Client: A phenylalanine flanked by glycines sits in a loop at the heart of this site on an Actinomycetes ferredoxin. How does my minibinder meet it?

Target: MSRLQLMVDQDKCCGFGNCVLVAPGLFDLDDDRHLAYALEPEIGPGARGAVDRAMDGCPTDAISLAP

Starting binder: QKLKFFKGSSEEFRKKLRVNAKKAIKLLQEEIELVRDDGGPDEVAQKLISLYEELLKEFDDGPDPEEIWDKIQESNKKRNKYLKIFIKLFLKAQ

Consultant: Three binder helices gather around that residue, the target's Phe16. All structures here are modeled, so every effect on binding is a prediction rather than a measurement.

Client: Mutated residues are always the binder's, and their partners the target's. What about asparagine 20 to alanine and glutamine 73 to methionine?

Consultant: Asn20, in helix 1, touches Phe16, Gly57 and Pro59; Gln73, in helix 3, hydrogen-bonds to Cys14's backbone. The pair is predicted to improve binding and becomes the working design. Ala20 keeps Phe16, Pro59 and a backbone bond to Asn18, while Met73 rests against Cys14. Nonpolar side chains may suit these loops.

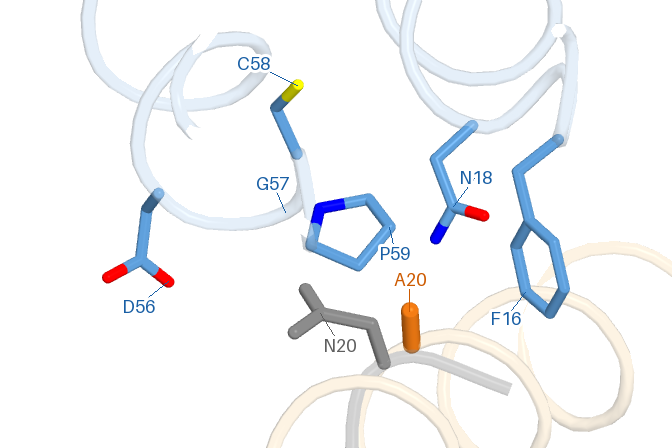
Asparagine 20 to alanine near Phe16 and Pro59, with the old side chain gray, the new orange and target residues blue. Here and below, any dashes link polar atoms that lie close in one sampled model; the text counts only contacts that most of the models share.

Client: Lysine 23 to phenylalanine and alanine 24 to lysine?

Consultant: Lys23 forms a salt bridge with Asp56; Ala24 grazes Asn18 and Leu21. This design underperforms in silico. Phe23 meets Asn18, and Lys24 bonds to the backbone of Phe16 and Gly17. Binder Ala20 loses its backbone bond, suggesting crowding.

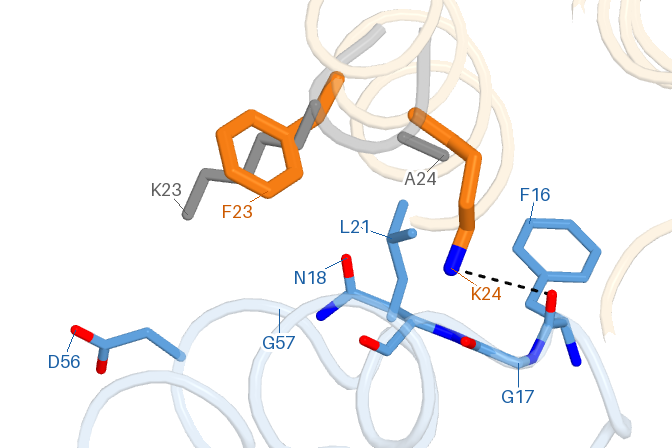
Lysine 23 to phenylalanine and alanine 24 to lysine, near target Asn18 and Asp56.

Client: Leucine 27 to threonine, isoleucine 72 to valine and arginine 79 to glutamine?

Consultant: Leu27 touches Leu21 and Val22, Ile72 touches Cys14 and Phe16, and Arg79 bonds to Gly15's backbone. The calculation disfavors this set. The shorter replacements give up Val22, Phe16 and the Gly15 bond respectively, probably loosening the fit.

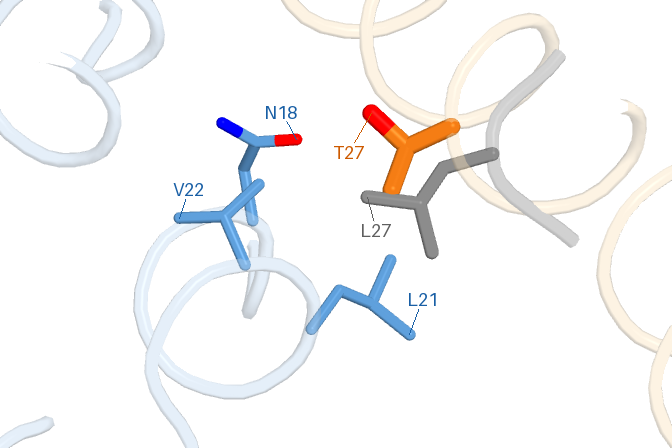
Leucine 27 to threonine, beside target Leu21 and Val22.

Client: Phenylalanine 5 to tyrosine, alanine 20 to valine and arginine 79 to phenylalanine?

Consultant: Loop residue Phe5 lies against Lys12 and Thr60, Ala20 against Phe16 and Pro59, and Arg79 bonds to Gly15. This design is far less likely to bind, by the model. No reliable placement emerges, so contacts cannot explain why.

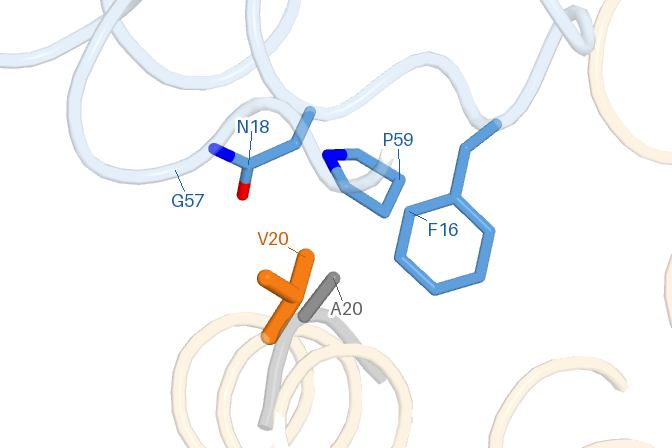
Alanine 20 to valine, near target Phe16 and Pro59.

Client: Lysine 23 to phenylalanine, leucine 27 to threonine and asparagine 80 to phenylalanine?

Consultant: Lys23 pairs with Asp56, Leu27 covers Leu21 and Val22, and Asn80 touches Leu29 and bonds to His34's backbone. The combination outperforms in silico and becomes the working design. Phe23 covers Asn18, Val22 and Gly57, Thr27 keeps Leu21, and Phe80 spans Gly15, Leu29, Asp30, His34 and Leu35. Broad rings may repay the lost polar bonds, though no mutation is isolated.

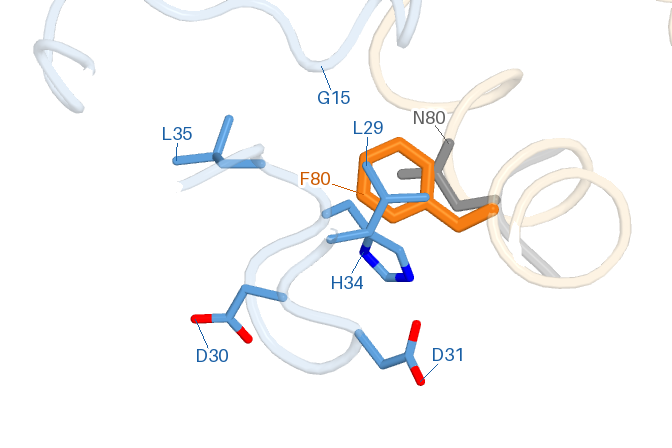
Asparagine 80 to phenylalanine, among target Leu29, His34 and Leu35.

Client: Glutamate 31 to arginine and phenylalanine 80 to asparagine?

Consultant: Glu31 brushes Leu21; Phe80 covers the patch around His34. The pair is predicted to be tolerated, without gain, so the working design stays. Arg31 bonds to Leu21's backbone and Asn80 to His34's. Either the ring is dispensable or these bonds compensate.

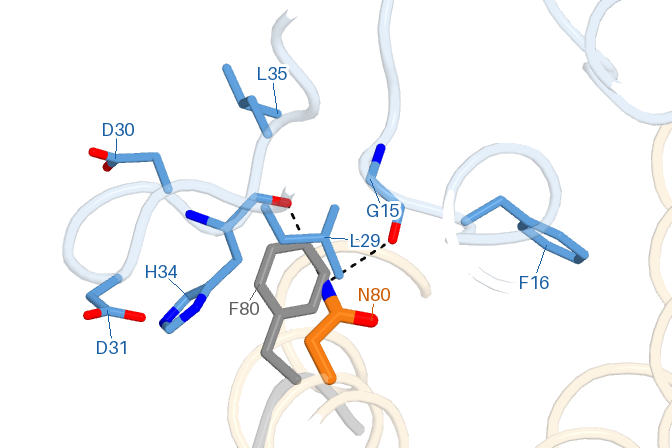
Phenylalanine 80 to asparagine, near target Leu29 and His34.

Client: Lysine 16 to arginine and leucine 17 to methionine?

Consultant: In helix 1, Lys16 pairs with Asp61, and Leu17 touches Phe16 and Pro59. The change is predicted to be advantageous, and both mutations join the working design. Arg16 keeps the salt bridge, Met17 keeps Pro59, and binder Ile72 picks up Phe16. Such similar contacts leave the gain largely unexplained.

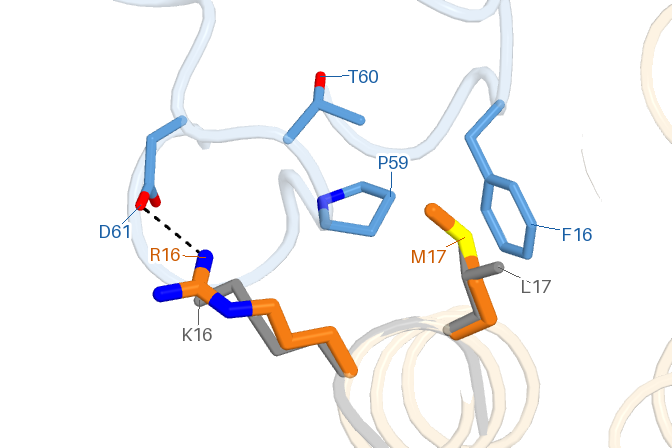
Lysine 16 to arginine and leucine 17 to methionine, near target Pro59 and Asp61.

Client: Arginine 16 to glycine, asparagine 76 to phenylalanine and phenylalanine 80 to methionine?

Consultant: Arg16 pairs with Asp61, Asn76 bonds to the backbones of Cys14 and His34, and Phe80 reaches from Gly15 to Leu35. This is predicted to impair binding severely. Phe76 and Met80 still touch the target, but the salt bridge and Asn76's bonds vanish, plausibly at a cost. Glycine may also weaken the helix.

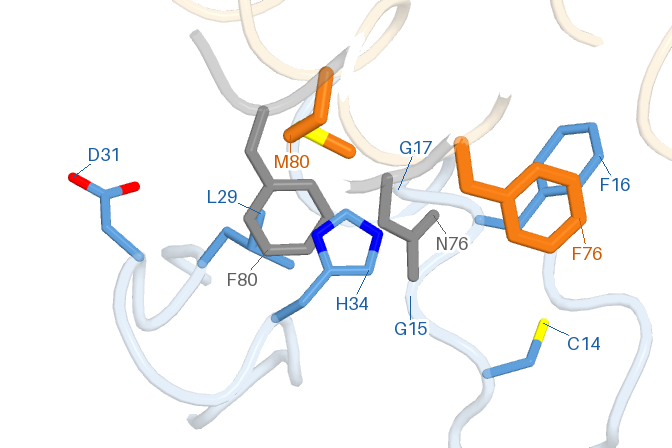
Asparagine 76 to phenylalanine and phenylalanine 80 to methionine, near target Cys14 and His34.

Client: Phenylalanine 23 to arginine and asparagine 76 to isoleucine?

Consultant: Phe23 covers Asn18, Val22, Asp56 and Gly57; Asn76 bridges Cys14 and His34. The calculation strongly disfavors this design. Arg23 gains a salt bridge with Asp56 but covers less, and Ile76 packs without hydrogen bonding. Both nonpolar replacements at 76 accompany large setbacks, suggesting that the amide matters.

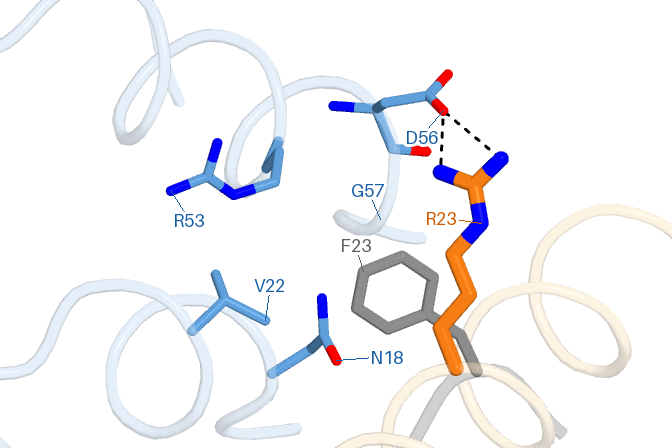
Phenylalanine 23 to arginine, near target Val22 and Asp56.

Client: Lysine 2 to histidine, lysine 4 to phenylalanine and alanine 24 to lysine?

Consultant: Neither loop lysine has a lasting partner; Ala24 skims Asn18 and Leu21. This design underperforms badly in silico. Lys24 presses against Phe16, Asn18 and Leu21, apparently displacing binder Ala20 and Phe23 from Asn18.

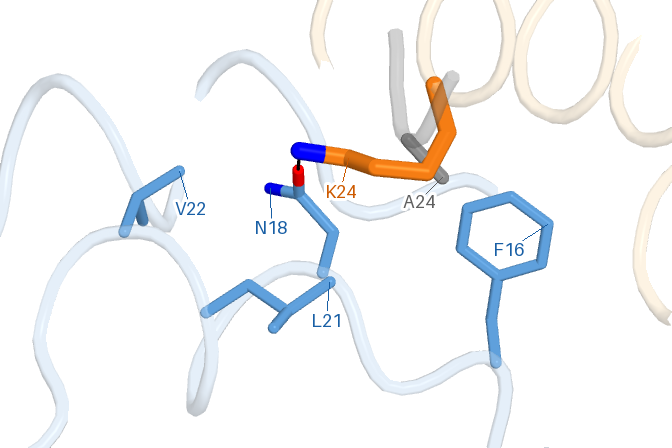
Alanine 24 to lysine, among target Phe16, Asn18 and Leu21.

Client: Lysine 4 to phenylalanine and leucine 83 to isoleucine?

Consultant: Lys4 is unengaged; Leu83, in helix 3, touches Leu21 and Leu29. Binding is about as likely, by the model, and neither mutation is kept. Phe4 stays free, while Ile83 retains both leucines and adds Val20, so either aliphatic shape seems acceptable.

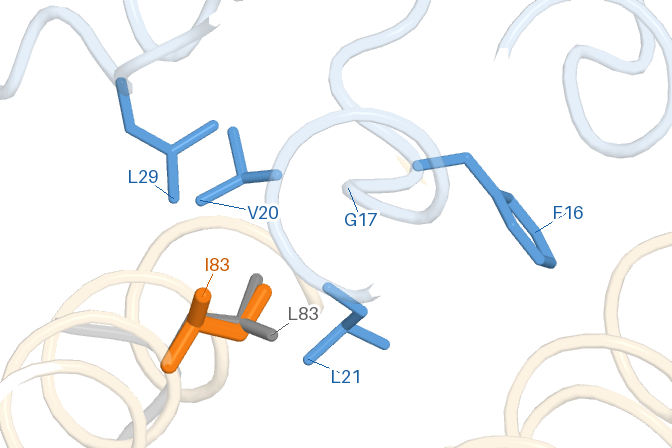
Leucine 83 to isoleucine, near target Val20, Leu21 and Leu29.

Client: Tyrosine 52 to serine and phenylalanine 59 to valine?

Consultant: Both helix 2 rings lean on Phe16, and Tyr52 also bonds to its backbone. The pair is predicted to be damaging. Neither replacement holds a target contact, probably leaving Phe16 less enclosed.

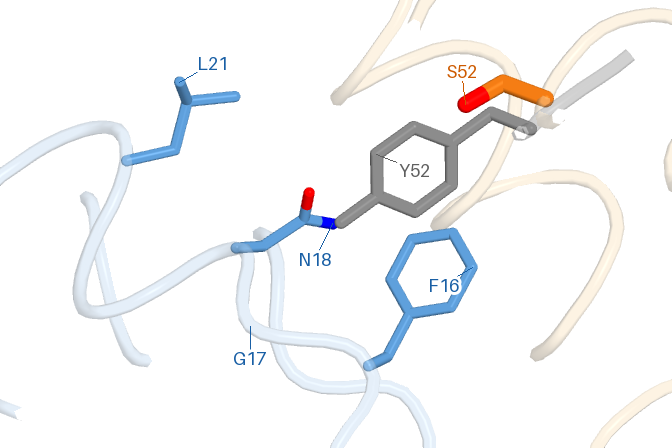
Tyrosine 52 to serine, near target Phe16 and Gly17.

Client: Lysine 4 to phenylalanine, phenylalanine 5 to methionine and lysine 47 to glutamate?

Consultant: Only Phe5 has regular partners, Lys12 and Thr60. This design is less likely to bind, by the model. Phe4 takes over those partners, while Met5 and Glu47 have none. Binder Asn76 loses its His34 bond, perhaps reflecting a shifted fit.

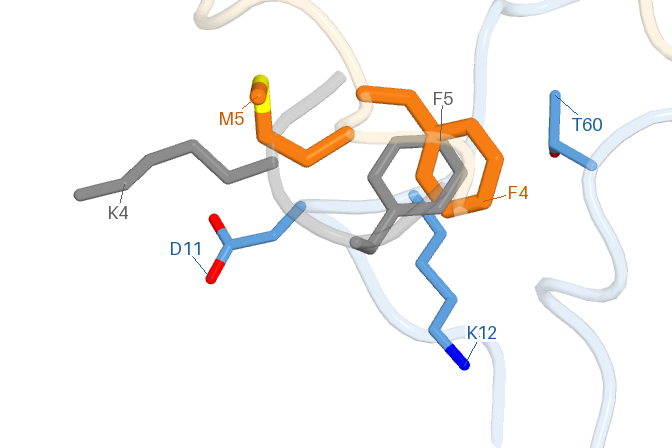
Lysine 4 to phenylalanine and phenylalanine 5 to methionine, near target Lys12 and Thr60.

Client: Glutamine 1 to asparagine and lysine 15 to glutamine?

Consultant: Neither residue engages the target. The design performs about equally in silico and is not adopted. The replacements also stay clear, which probably explains it.

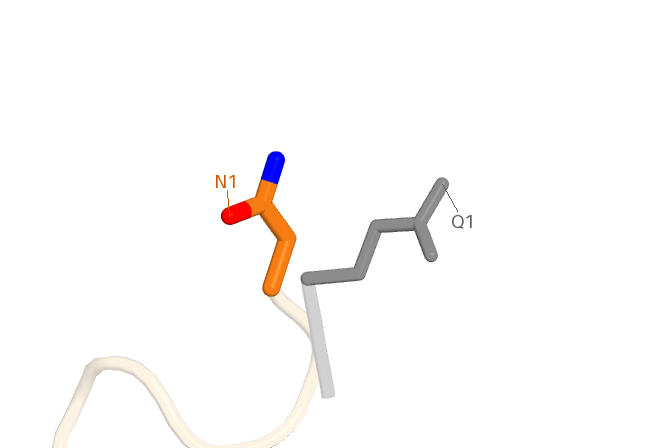
Glutamine 1 to asparagine, with no target residue close enough to draw.

Client: Phenylalanine 59 to tryptophan and phenylalanine 86 to methionine?

Consultant: Phe59 touches Phe16; Phe86, in helix 3, touches Leu21. This is predicted to be highly damaging. Trp59 still meets Phe16, but Met86 and binder Ile87 lose Leu21, which binder Phe90 now touches. Extra bulk, rearranged packing or both could be responsible.

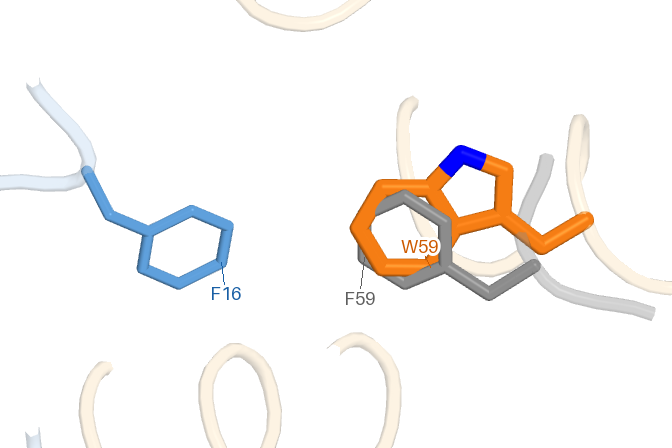
Phenylalanine 59 to tryptophan, beside target Phe16.

Client: Lysine 2 to histidine and alanine 24 to lysine?

Consultant: Lys2 has no lasting partner; Ala24 just reaches Asn18 and Leu21. The calculation heavily disfavors the pair. His2 contacts Gln10 and Asp11, and Lys24 bonds to Asn18. Every design with Lys24 loses binder Ala20's backbone bond, which suggests too little room, though the mutation never appears alone.

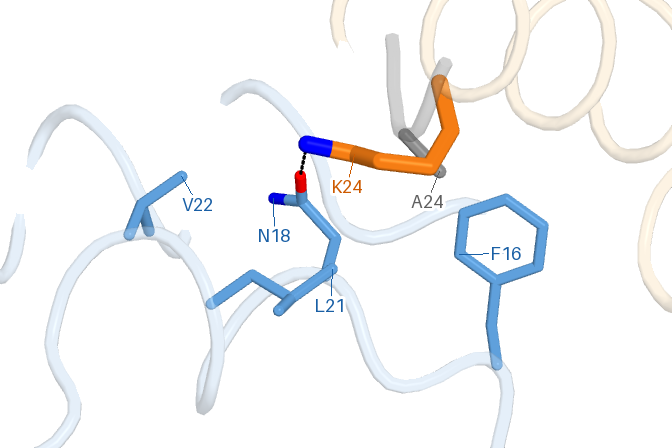
Alanine 24 to lysine, near target Asn18, Leu21 and Val22.

Client: Which design comes out best?

Consultant: The one carrying Arg16, Met17, Ala20, Phe23, Thr27, Met73 and Phe80. By the model, it is far more likely to bind than the start, and its predicted interface is confident.

Final binder: QKLKFFKGSSEEFRKRMRVAAKFAIKTLQEEIELVRDDGGPDEVAQKLISLYEELLKEFDDGPDPEEIWDKIMESNKKRFKYLKIFIKLFLKAQ

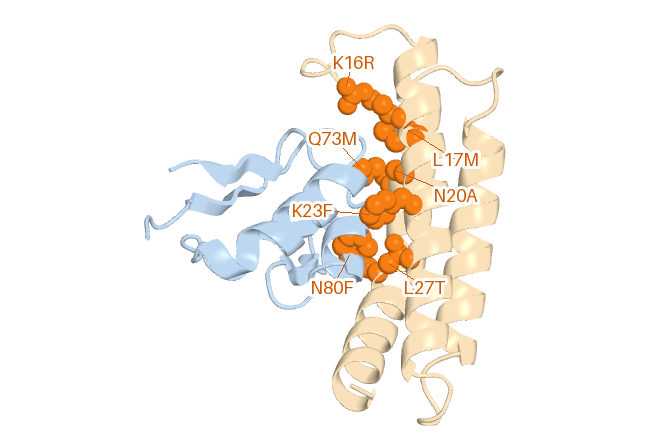
The final complex, with the target pale blue, the binder pale orange and side chains that differ from the start as orange spheres.

Client: So what does this target want?

Consultant: The predictions favor enclosing target Phe16 with the binder's aromatic Tyr52 and Phe59, small Ala20 and Ala21, and aliphatic Ile72. Polar Asn76 and Arg79 supply hydrogen bonds to the nearby target backbone.

Around that core, they favor nonpolar binder side chains: Met17 on Pro59, Phe23 on Val22, Met73 on Cys14, leucine or isoleucine at 83 on Leu29, and Phe86 on Leu21. Phe80 covers His34, though asparagine may also serve. The binder's positive Arg16 and Lys84 pair with target Asp61 and Asp28.

Because the mutations come in groups, the cautions are inferences: avoid lysine at binder position 24, nonpolar replacements at 76, shrinking 52 and 59 together, and combining tryptophan at 59 with methionine at 86.